The target is 4-carboxymuconolactone decarboxylase from Pseudomonadota.

Target sequence: MTAWAWGFGWSDDAIDVTTRSLMNLAMIGALGQMHEWKIHCRAAMNANGVTKEQVRAAIHVVAIYCGVPRALECFRVAQEVMAEQAAN

Starting binder: SEEEELLAQLAEADVEYFAVRAALNASGPDDGDYADLVERYFELQGRLREIQDRLWDVVEAEREAANQ

Every structure and outcome here comes from computational prediction, with nothing measured in an assay.

## Mutant 1

L48M/Q52D/E60L, all in the binder's second helix, comes out behind the starting design in the prediction. Neither sequence settles reliably on the target, so contacts cannot explain the difference. The start remains the working design.

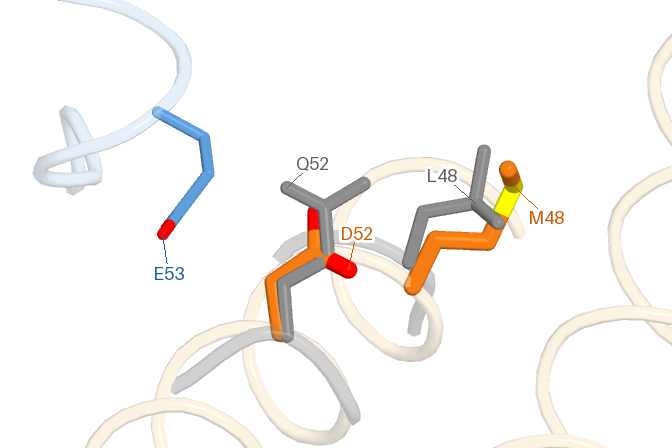
Q52D and L48M near target E53, with the old binder laid onto the new pose, old side chains in gray, new ones in orange and the target in blue. Here and below, any dashes link polar atoms that lie close in one sampled model; some don't hold up in repeat predictions, and the text doesn't count them.

## Mutant 2

Q45F/D53Y/W56D, also in helix 2, is predicted to bind more weakly and is dropped. It adds two aromatic rings and replaces another with a charge, but the binder's placement is still too uncertain to interpret.

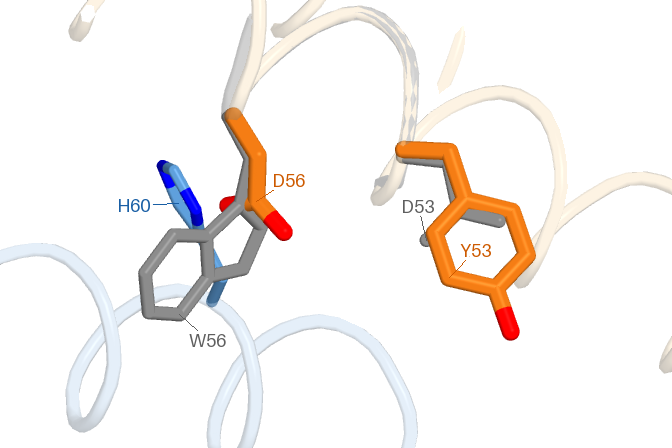
W56D and D53Y near target H60, with the old binder laid onto the new pose.

## Mutant 3

Q52F/E62A is predicted to bind more tightly and becomes the working design. The binder now has a well-defined pose, in which F52 on helix 2 rests against target I59, H60 and F75, while A62 makes no lasting contact. A phenyl ring plausibly suits this largely nonpolar patch better than glutamine's amide, though the two changes are not tested separately.

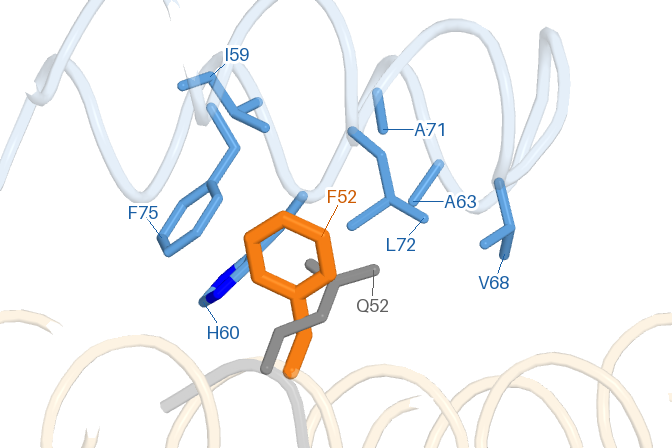
Q52F among target residues including I59, H60 and F75.

## Mutant 4

R21P/F52L/E60R is expected to be a weaker binder and is discarded. The pose becomes uncertain, and any of the changes could contribute. Proline can distort helix 1 and removes R21's hydrogen bond to the backbone of target I64. Leucine offers less surface than F52, and arginine reverses the charge that pairs binder E60 with target K52.

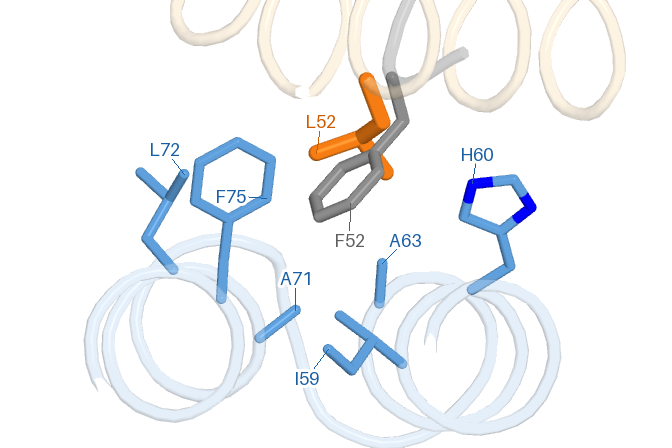
F52L among target residues including I59, H60 and F75.

## Mutant 5

R49L comes out level in the prediction and is not kept. On helix 2, arginine lies against target H60, whereas leucine reaches both H60 and I64. Binder F52 also gains contact with target A63 and L72, yet the added packing brings no clear benefit here.

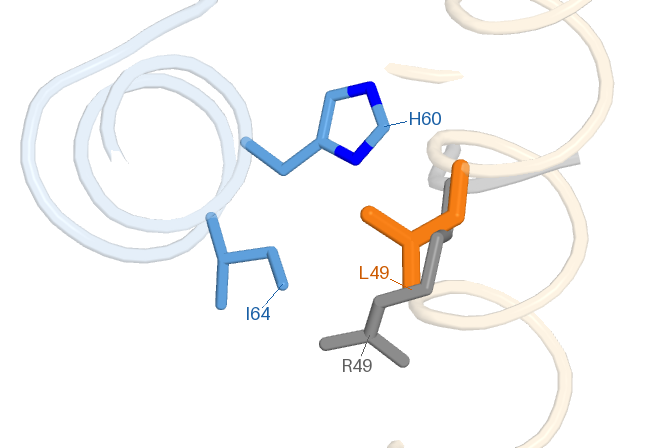
R49L beside target H60 and I64.

## Mutant 6

Q45K leaves predicted binding about the same, so the working design stands. Either side chain reaches from helix 2 to target I64, and lysine adds a hydrogen bond to target Y65. Such a bond may gain little if it merely replaces bonds to water.

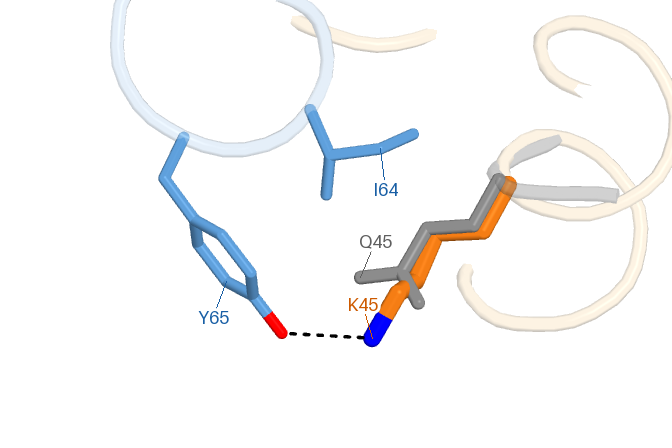
Q45K beside target I64 and Y65.

## Mutant 7

With L7W, the design is predicted to bind more weakly, and leucine stays. L7, early in helix 1, meets target L72 in a typical nonpolar pairing. The tryptophan version cannot be placed reliably, which hints that the large ring suits this site less well.

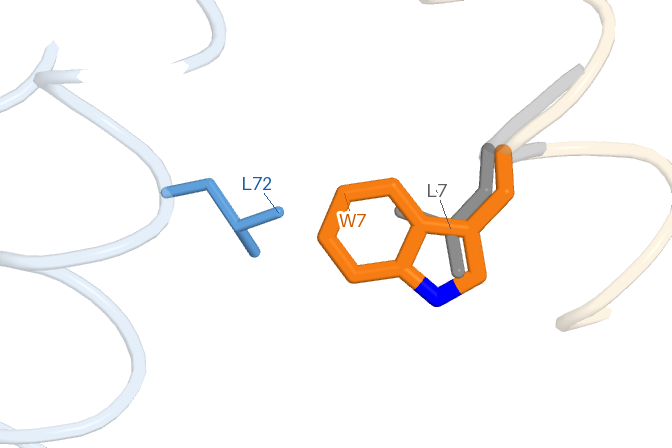
L7W beside target L72.

## Mutant 8

L7M/W56Y falls behind in the prediction and is set aside. In the working design, L7 touches target L72, and W56 on helix 2 spreads across target R56, I59, F75 and M82. Tyrosine may cover that surface poorly, but the mutant has no dependable pose, and methionine could share the blame.

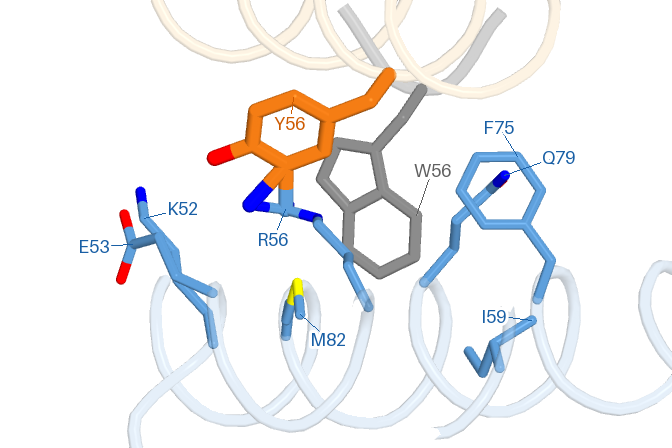
W56Y with target residues including R56, I59, F75 and M82.

## Mutant 9

D31A makes no appreciable difference to the prediction and is not adopted. The position lies in the loop between the binder's helices, where neither residue steadily touches the target, so its charge probably matters little to the interface.

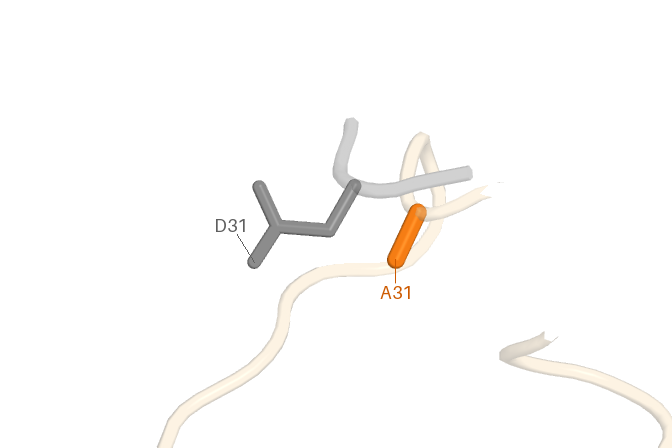
D31A, with no target residue near enough to draw.

## Mutant 10

L10W/F52S/W56Y is expected to be a weaker binder and is rejected. It alters L10 on helix 1, which sits against target V68, and shrinks both F52 and W56, which share target I59 and F75. No clear pose survives. Stripping away F52's ring is a plausible cause, though it is not isolated.

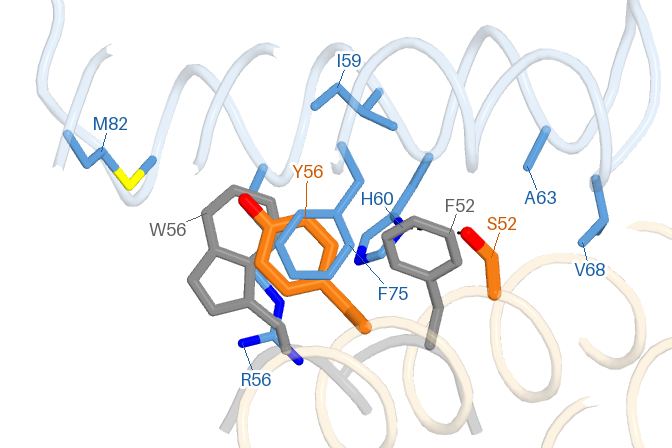
W56Y and F52S with target residues including R56, I59, H60 and F75.

## Mutant 11

L10W/E60K/N67I comes out far behind in the prediction and is discarded. Its placement is unresolved, leaving only the old contacts as clues. Tryptophan may crowd target V68, and lysine would bring a like charge toward target K52, the salt-bridge partner of binder E60. N67, near the binder's end, only grazes target A86 and seems a less likely cause.

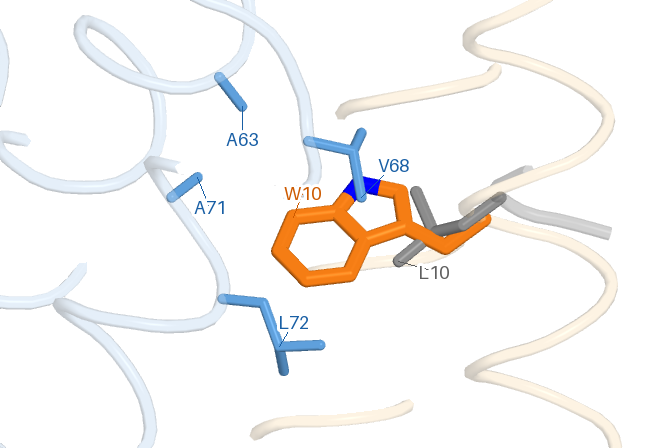
L10W with target A63, V68, A71 and L72.

## Mutant 12

Y17F/V38S/Q45K comes out ahead in the prediction, and all three changes enter the working design. On helix 1, F17 keeps tyrosine's packing against target I64 but gives up the hydrogen bond to its backbone. Binder K45 touches I64 as glutamine did, and position 38 has no steady contact before or after. Q45K alone was neutral, which points to the other changes or the combination, but the contacts do not explain the gain.

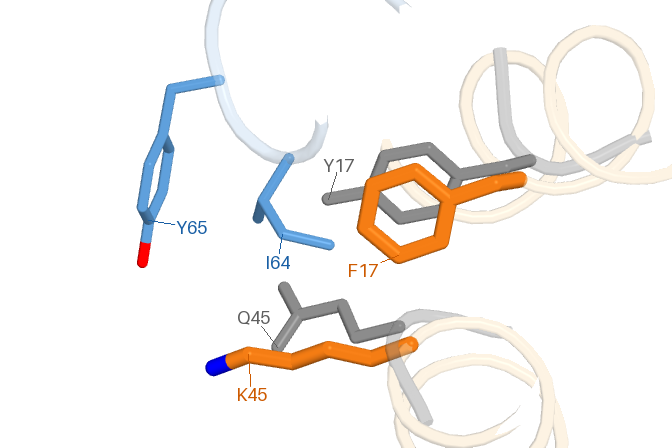
Q45K and Y17F beside target I64 and Y65.

## Mutant 13

R21M/R49Y is predicted to bind more weakly and is not retained. Binder R21 lies against target Y65 and hydrogen-bonds to the backbone of I64 and Y65, all of which methionine loses. Binder Y49 packs against target H60 and I64, where arginine only brushed H60. The losses at 21 may outweigh this gain, or tyrosine may fit poorly despite its contacts.

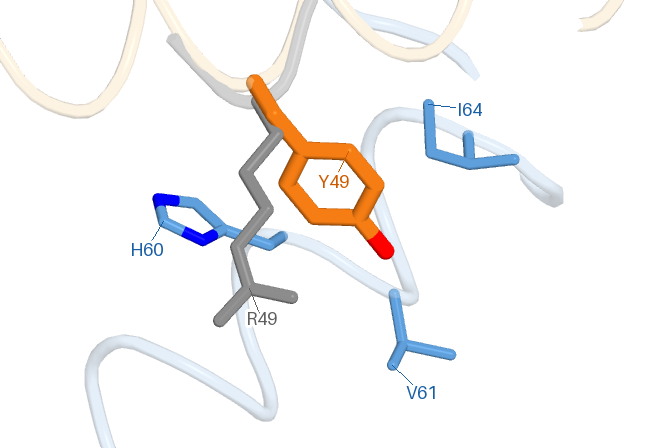
R49Y with target H60, V61 and I64.

## Mutant 14

D14V/K45Y is expected to be a much weaker binder and is dropped. D14 on helix 1 hydrogen-bonds to the backbone of target V68, which valine's side chain cannot do, and tyrosine puts a rigid ring where flexible K45 meets target I64. Either could explain why the binder no longer finds a definite pose.

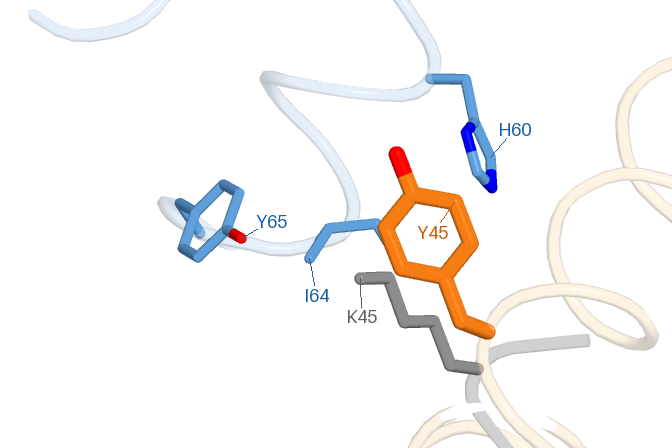
K45Y with target H60, I64 and Y65.

## Mutant 15

L7W, now made in the updated working design, again comes out behind in the prediction and is left out. This time the pose holds, and tryptophan reaches target V68 and F75 as well as L72. Binder R49 gains packing on target H60, but binder D53 loses its hydrogen bond to that histidine. The bulky ring may add local contact at the expense of fit elsewhere.

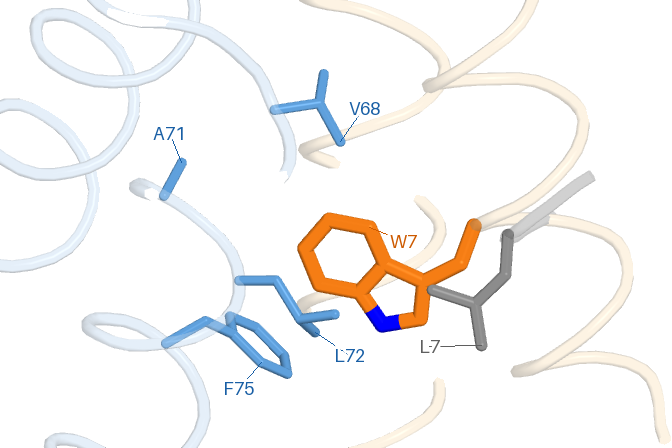
L7W with target V68, A71, L72 and F75.

## Mutant 16

R49L, also repeated in this background, is predicted to bind far more tightly and joins the working design. Leucine covers target H60 and I64, where arginine only skimmed H60. Binder L48 shifts from target I64 to V68, and binder R21 loses its hydrogen bond to the I64 backbone.

A compact nonpolar side chain seems to suit this patch, but leucine touched the same residues in mutant 5 without benefit. Its value therefore appears to depend on Y17F/V38S/Q45K, perhaps because binder positions 17, 45 and 49 all meet target I64.

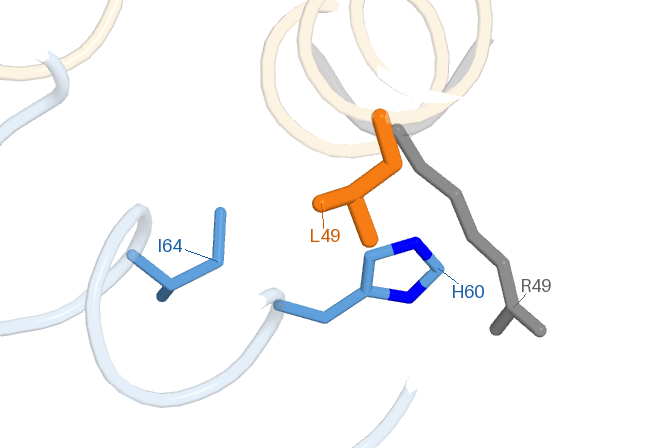
R49L beside target H60 and I64.

## Mutant 17

D14F/W56M/R63F lands far behind in the prediction and is rejected. F14 touches target V68 and P69 but forfeits the backbone hydrogen bond. M56 keeps target R56 and F75 while losing I59 and M82. Late in helix 2, F63 lies against target M82 and A86 but lacks arginine's hydrogen bond to Q79. Binder L7 and F18 also lose contacts. The new nonpolar packing apparently cannot repay these losses, though no single change can be blamed.

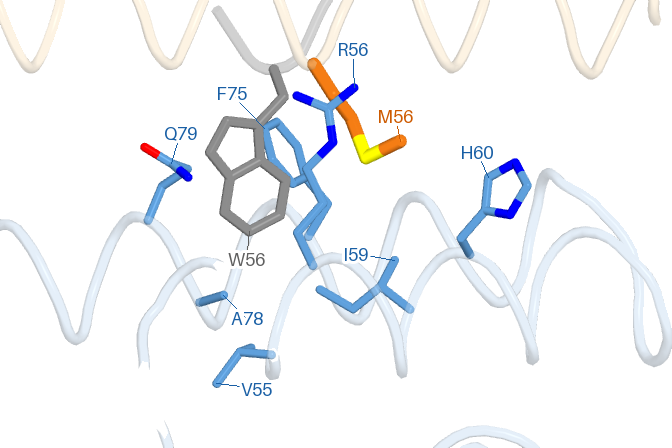
W56M with target residues including R56, I59 and F75.

## Mutant 18

A23E/S27T/V59T is expected to be a stronger binder and is carried forward. Positions 23, in helix 1, and 27, in the loop, make no steady target contact before or after. T59 on helix 2 touches target F75 and Q79, just as the similarly shaped valine did. Binder F52 gains target R56, while binder W56 loses target I59. These small shifts offer no clear reason for the improvement.

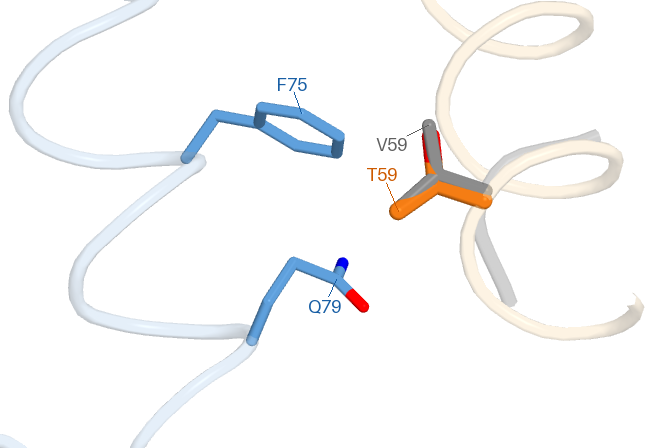
V59T beside target F75 and Q79.

## What the predictions favor

Mutant 18 is the best design overall, with a confidently modelled interface and far tighter predicted binding than the start. It carries Y17F/A23E/S27T/V38S/Q45K/R49L/Q52F/V59T/E62A.

Final binder: SEEEELLAQLAEADVEFFAVRAELNATGPDDGDYADLSERYFELKGRLLEIFDRLWDVTEAAREAANQ

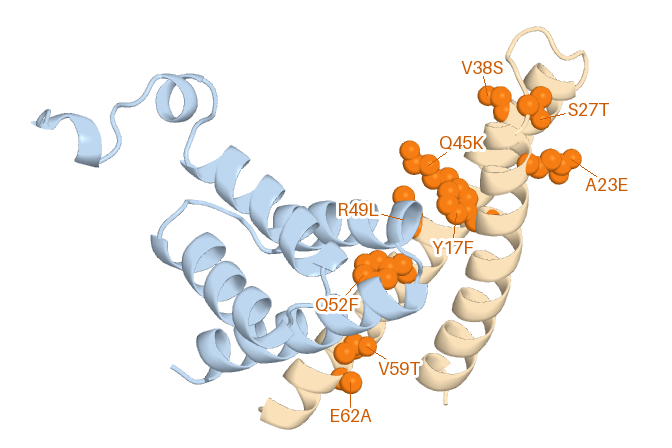
The final complex, with the target pale blue, the binder pale orange and side chains that differ from the start as orange spheres.

The predictions favor a nonpolar face built from both binder helices. At its center are the large aromatics F52 and W56, which between them cover target R56, I59, H60, F75, A78 and M82. Binder F17, F18, K45 and L49 surround target I64, with leucine at 49 paying off only in a suitable background. Leucines at binder positions 7, 10 and 48 supply medium-sized nonpolar groups for target L72 and V68.

Around this face, the favored design matches polar partners. Binder D14 hydrogen-bonds to the backbone of target V68, and binder R63 to target Q79. Acidic side chains answer the target's positive charges, with binder D53 and D57 pairing with target R56, and binder E60 with target K52.

The clearest change to avoid is tryptophan at binder position 7. The predictions also disfavor designs that shrink 52 or 56, enlarge 10, make 14 nonpolar or put a positive charge at 60, although those changes only ever appear alongside others. Extra contact alone does not ensure tighter predicted binding, and a neutral change can be worth retesting once its neighbors differ.